# Editing a minibinder against a DUF1667 protein

The target is a DUF1667 domain-containing protein from Bacillota, possibly represented here by a single domain. Its site combines a threonine-rich strand, a helix with exposed hydrophobic side chains and positively charged loops.

Target sequence: MMKELICIVCPKGCHLKVDETNDYSVTGNSCPKGAEYGHKELVNPTRTITTTVQLLNSKERRVSVKTSCDVAKDKIFEIMQIINQVQAKAPLHRGDVLIKHICQSDADLIVTKDVD

Starting 93-residue binder: DELFYRILEETYYMMDDNEIKNVAPLEERVYEVDGYKVYILAFQDINDKSIKYVSAAFEKDGTIEIVMQEGKNMDIEEAIFMLLPLAEILINQ

Folding the sequences together gives this model.
């Protein structure tokens, strides 16, 4: 199946065609970075997740957390299952790591605000 | 809708905590998941229109709970369908 998308890596805005039946080959790019972009967007889409977790030892019942970098889209459900089991305890500071390499990814789960 | 305004306020507050400030709203939707109203809010980065943020939020026991996805070239419909099961996870904790 051919998928079409607009390349955003340069001002030209090339109309890319990605062939899902031919190893995600990319056409319509004016430069090698356009081909890489088209391939990556369909083969391994990624997202950053921001959410809340249970907070103990505080007047606030939840605290905001995020993944420290993007994670594979197909891992998000498993990652959320892990996050949902977290019970963080105040005091916390922005940047505190609650889980290193969540779900064996490159991302840590980090706190996004100070809470007492 | 008083709940909607609380959810909107909390969503912007969380975005501000995460240095997400230069955004324009794209969509608002409401779904029902396990008896809870789940509000979907979508935003686009003003400076890079390929970047979108889509959140699901609901109120449970007096507390607003939010889950947000950020991504480049994110299909909003796909993001919404991923967010509803994620909201259900938070609801059932």
């Amino acid at each position: 199946m051919m998928k079409e998308l607009i390349c955003i890596v340069c001002p030209k805005g090339c109309h890319l065609k990605v062939d899902e039946t031919n190893d995600y080959s990319v056409t319509g790019n004016s430069c090698p970075k356009g081909a890489e972009y088209g391939h990556k967007e369909l083969v391994n889409p990624t997202r950053t997740i921001t959410t809340t977790v249970q907070l103990l030892n505080s007047k606030e019942r939840r605290v905001s957390v995020k993944t420290s970098c993007d994670v594979a889209k197909d891992k998000i459900f498993e990652i959320m299952q892990i996050i949902n089991q977290v019970q963080a305890k105040a005091p916390l500071h922005r940047g505190d790591v609650l889980i290193k390499h969540i779900c064996q990814s490159d991302a840590d789960l980090i706190v996004t605000k100070d809470v007492d | 809708d008083e709940l909607f305004y609380r959810i909107l306020e909390e969503t912007y507050y969380m975005m501000d905590d995460n240095e997400i400030k230069n955004v324009a709203p794209l969509e608002e939707r409401v779904y029902e998941v396990d008896g809870y109203k789940v509000y979907i809010l979508a935003f686009q980065d003003i400076n890079d229109k390929s970047i979108k943020y889509v959140s699901a939020a609901f109120e449970k026991d007096g507390t607003i709970e939010i889950v947000m996805q950020e991504g480049k070239n994110m299909d909003i419909e796909e993001a919404i369908f991923m967010l509803l099961p994620l909201a259900e996870i938070l609801i059932n904790q």

All structures and binding effects here are model predictions, and experiments might show something different.

The binder's fourth strand pairs with the target's strand along T48 to T52. Its second helix covers target I76, F77 and M80, while its first reaches target R94, T112 and K113. Each trial edits the template, the best design so far, and edits carry forward only when predicted binding improves.

## Trial 1: E65H and N73D

The E65H and N73D variant is predicted to bind about as strongly as the template. Histidine still rests against target R62 but gives up glutamate's salt bridge, suggesting that this charge pair is dispensable. Binder position 73 makes no lasting contact in either form.

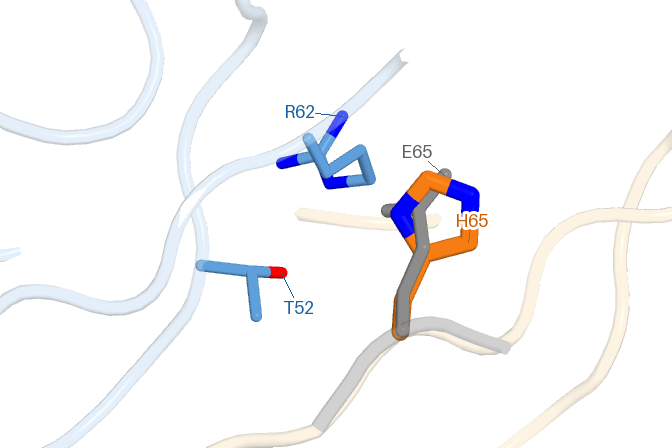
E65H near target T52 and R62, with the old side chain gray, the new one orange and target residues blue. Here and below, any dashes link polar atoms that lie close in one sampled model; some don't hold up in repeat predictions, and the text doesn't count them.

## Trial 2: D17Q and E78Y

Together, D17Q and E78Y greatly weaken predicted binding. Binder position 17 keeps its contacts with target R94 and K113. The tyrosine lies against target E41 and K73 but cannot replace glutamate's salt bridge to K73, a plausible source of the loss.

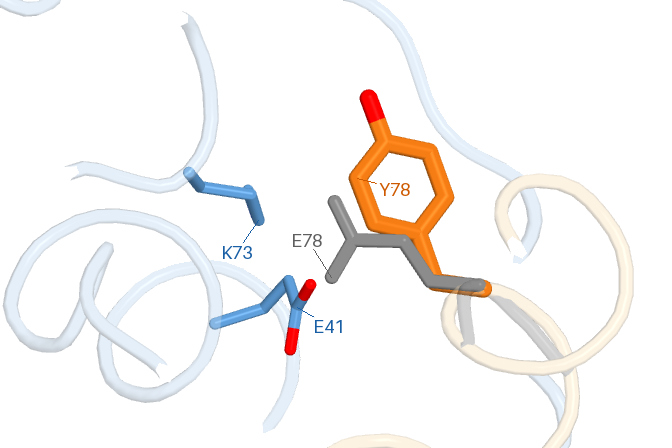
E78Y near target E41 and K73, with the old binder laid onto the new pose.

## Trial 3: N73Q and E78R

Against the template, N73Q and E78R are predicted to make a much poorer binder. Glutamine newly reaches target I6 and I8, and arginine pairs with target E20. However, arginine also puts a positive charge beside target K73, probably turning attraction into repulsion.

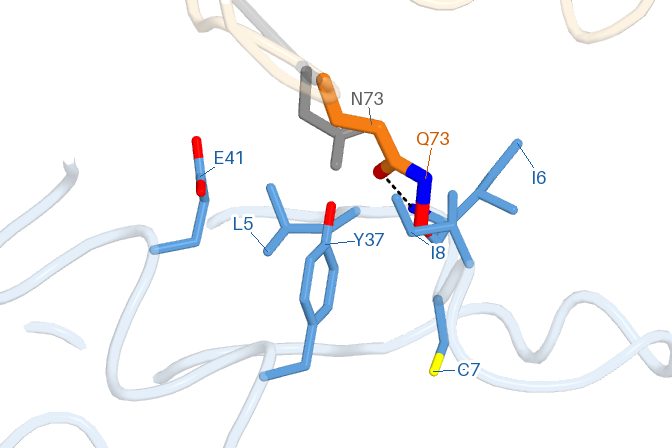
N73Q among target L5, I6, C7, I8, Y37 and E41.

## Trial 4: S50F and V67L

Carrying S50F and V67L, the binder is expected to be far weaker than the template. Binder position 50 has no stable contact before or after. Valine 67 touches target T51 and M80, whereas leucine keeps only M80. The compact, beta-branched valine may suit this paired strand better.

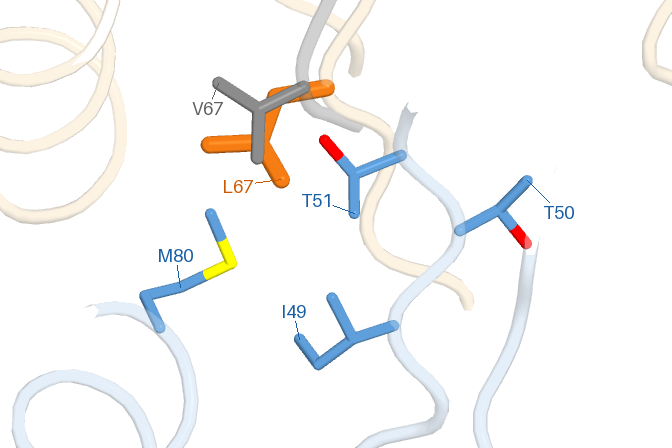
V67L beside target I49, T50, T51 and M80.

## Trial 5: Y13S and L86F

With Y13S and L86F, computed affinity is far lower than the template's. Serine only grazes target K113, replacing a tyrosine with no consistent contact. Phenylalanine retains target F77 and M80 but loses I76, perhaps because its rigid ring fits less well. Binder D17 and N18 also lose their contacts.

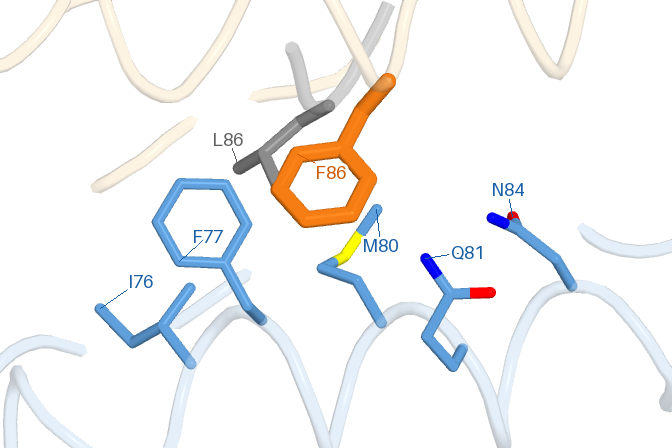
L86F facing target I76, F77, M80, Q81 and N84.

## Trial 6: D17W and K60D

Modelled against the target, D17W with K60D brings a large loss in affinity. In the template, D17 contacts target R94 and K113, while K60 has no regular partner. The variant cannot be placed reliably, so contacts cannot explain the result.

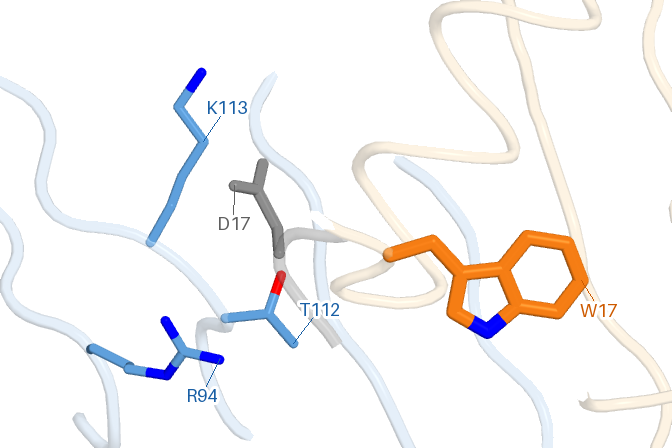
D17W near target R94, T112 and K113, with the variant laid onto the earlier design's pose.

## Trial 7: D17N and I66V

The D17N and I66V variant is predicted to bind less strongly than the template. Asparagine keeps the backbone hydrogen bond to target R94 but leaves K113, possibly for want of a negative charge. Binder position 66 keeps its backbone bond to target T51 and loses that to T52.

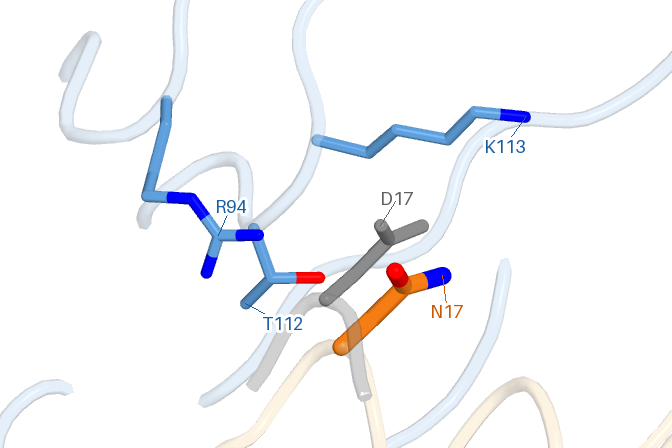
D17N beside target R94, T112 and K113.

## Trial 8: E65K and M82Q

E65K and M82Q together weaken modelled binding. Lysine loses the salt bridge to target R62, and glutamine loses methionine's packing against target K73 and I76. Charge reversal and added polarity could both hurt, although the binder also sits differently, which blurs the explanation.

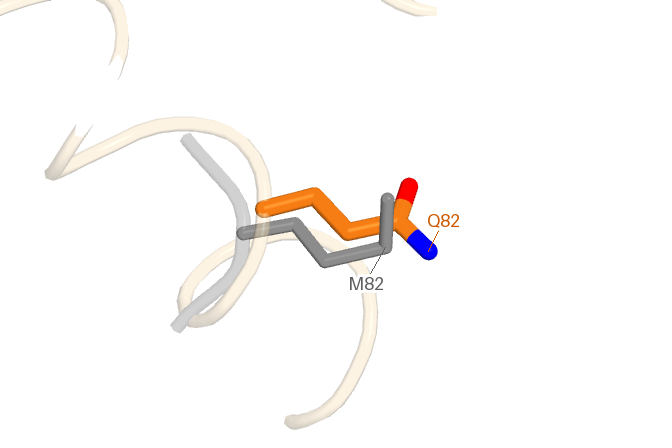
M82Q, with the old binder laid onto the new pose and no target residue close enough to draw.

## Trial 9: M14F and T63E

M14F and T63E are predicted to make a better binder, and this variant becomes the template. Where methionine touches only target T50, phenylalanine spreads across T50, T51 and T52. Binder position 63 trades packing against target R62 for packing and a salt bridge with R61. Either broader coverage of the strand or the complementary charge could explain the gain.

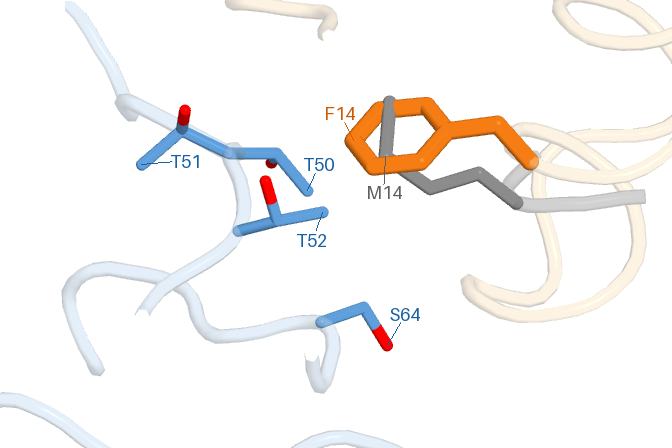
M14F against target T50, T51, T52 and S64.

## Trial 10: Q69M and P85E

Carrying Q69M and P85E, the binder is expected to be stronger than the template, so both edits carry forward. Methionine gives up a hydrogen bond to target R47, still lies against R47 and I49, and reaches the hydrophobic I76. Binder position 85 touches target F77 either way, but removing proline may steady the second helix. Neither edit can claim the gain alone.

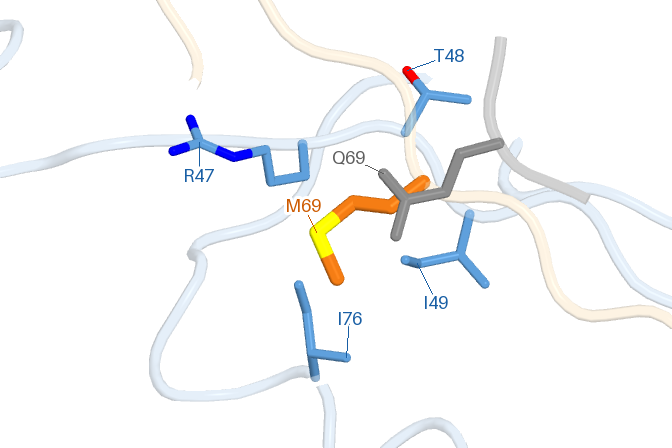
Q69M among target R47, T48, I49 and I76.

## Trial 11: M15L and I89L

With M15L and I89L, computed affinity is similar to that of the template, which stays in place. Binder position 15 makes no persistent contact, while position 89 shifts from target F77 to Q81. These conservative swaps appear to be tolerated.

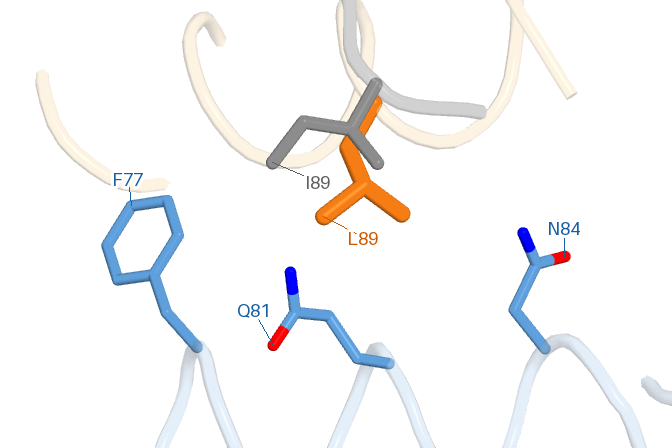
I89L near target F77, Q81 and N84.

## Trial 12: E65D and I66F

Modelled against the target, E65D with I66F leaves affinity essentially unchanged. Aspartate preserves the salt bridge to target R62. Binder position 66 bonds to target T51 through its backbone, which phenylalanine can do just as isoleucine does.

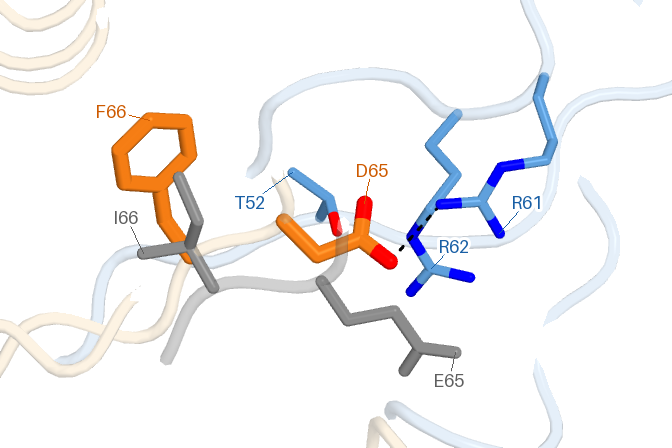
E65D and I66F beside target T52, R61 and R62.

## Trial 13: D17E and L90F

The D17E and L90F variant is predicted to bind about as well as the template. Glutamate maintains the backbone bond to target R94 and the salt bridge to K113, suggesting that charge matters more than length here. Phenylalanine keeps target N84 but loses M80, with no evident net cost.

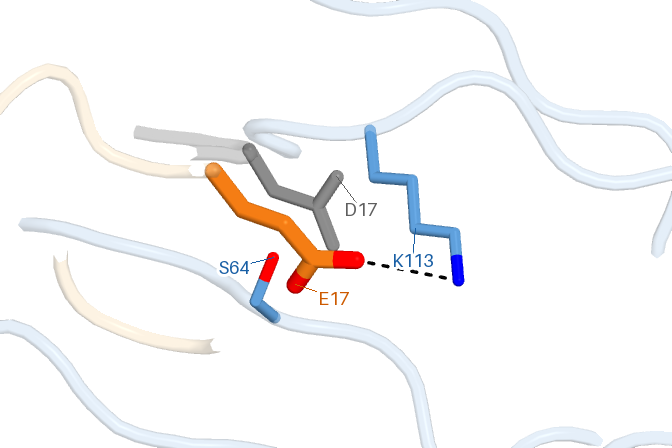
D17E near target S64 and K113.

## Trial 14: M68Y and M69F

M68Y and M69F together sharply weaken predicted binding. Tyrosine keeps the backbone pairing with target T50 and adds packing there, while phenylalanine retains target R47, I49 and I76. These contacts do not explain the drop, though losses at binder N18, E70 and L90 hint that the rings disturb the wider fit.

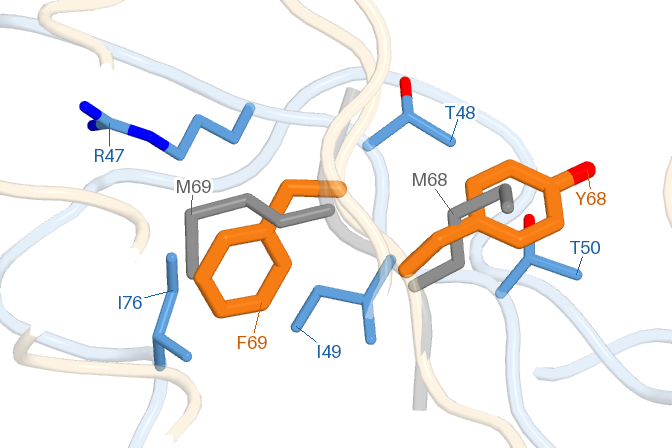
M68Y and M69F beside target R47, T48, I49, T50 and I76.

## Trial 15: E63K and K72E

Against the template, E63K and K72E are predicted to make a poorer binder. The new lysine sits beside positive target R61. The new glutamate approaches negative target E41, which the original lysine only brushes. Repulsion at either site could be responsible.

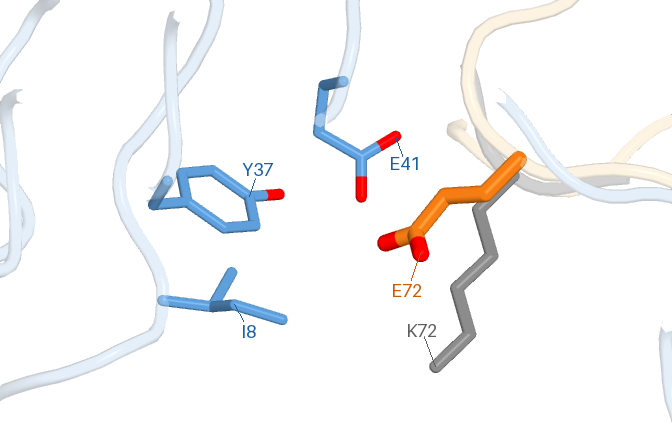
K72E near target I8, Y37 and E41.

## Trial 16: M69Q and E70G

Carrying M69Q and E70G, the binder is expected to be weaker than the template. Glutamine touches target I76 but loses R47 and I49. Glycine keeps the backbone pairing with target T48 but has no side chain to rest on it, and its flexibility may loosen the strand.

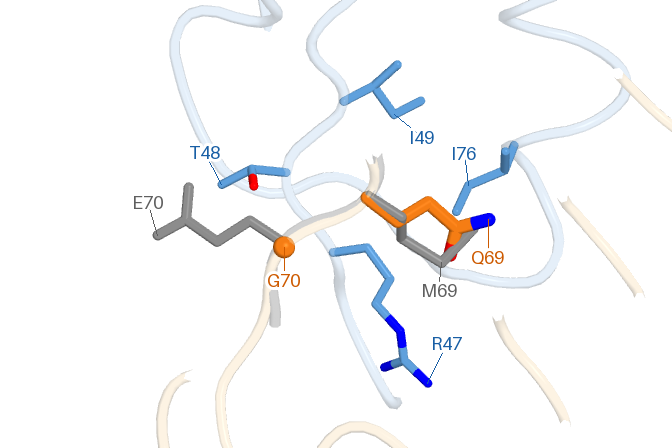
M69Q and E70G alongside target R47, T48, I49 and I76.

## Trial 17: I66S and M68H

With I66S and M68H, computed affinity is lower than the template's. Backbone bonds to target T51 and T50 survive, and histidine adds packing against T50. Nearby, binder V67 loses target M80, so the more polar side chains may support the strand less well.

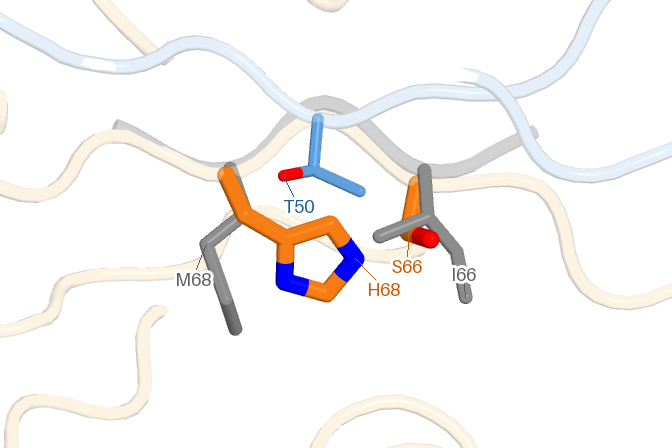
I66S and M68H near target T50.

## Trial 18: E19Y and M68Q

Modelled against the target, E19Y with M68Q brings a loss in affinity. Tyrosine replaces the salt bridge to target R94 with a hydrogen bond and packing, possibly a poor exchange. Glutamine keeps the backbone pairing with target T50, although losing methionine may also contribute.

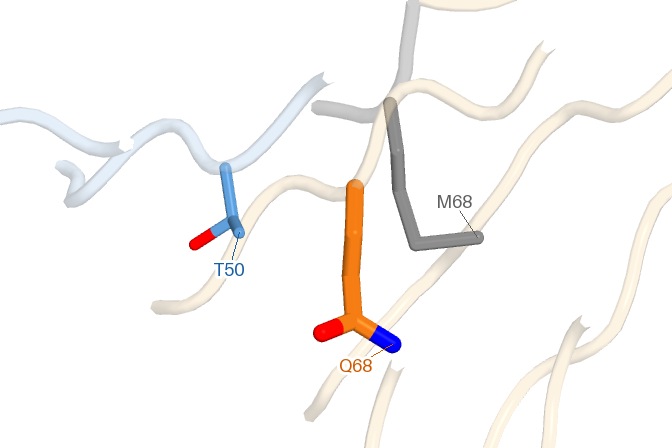
M68Q beside target T50.

## The final design

The design with the best predicted binding carries M14F, T63E, Q69M and P85E.

Final sequence: DELFYRILEETYYFMDDNEIKNVAPLEERVYEVDGYKVYILAFQDINDKSIKYVSAAFEKDGEIEIVMMEGKNMDIEEAIFMLLELAEILINQ

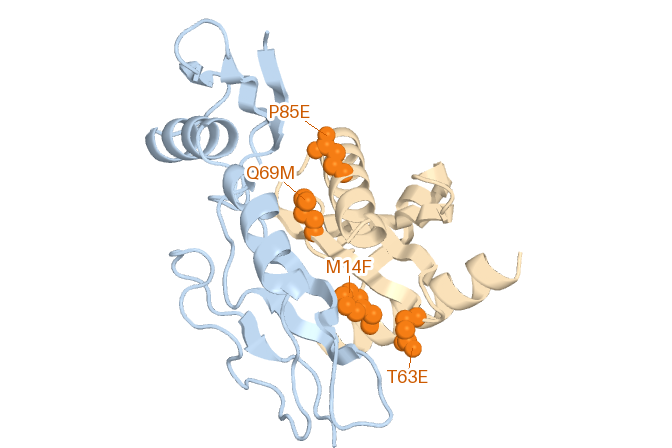
The final complex, with the target pale blue, the binder pale orange and side chains that differ from the start as orange spheres.

## What this target wants from a binder

The predictions favor a binder strand whose backbone, at positions 66, 68 and 70, bonds to target T51, T50 and T48. Around it, they favor hydrophobic side chains: phenylalanine at binder position 14 across the threonines, valine at 67, and methionine at 68 and 69. Binder M82 and L86 cover the target's I76, F77 and M80 patch. Because the edits come in pairs, preferences at single positions remain inferences.

At the rim, the predictions favor acidic residues at binder positions 17, 19, 63 and 78, facing target K113, R94, R61 and K73 respectively. Binder position 65, opposite target R62, appears to accept either acid or histidine.

The predictions disfavor lysine or arginine beside the target's positive residues, added bulk at binder positions 67 to 69 and 86, and polar or glycine replacements along the paired strand. More contact does not guarantee better predicted binding, since several poorer variants gain contacts too.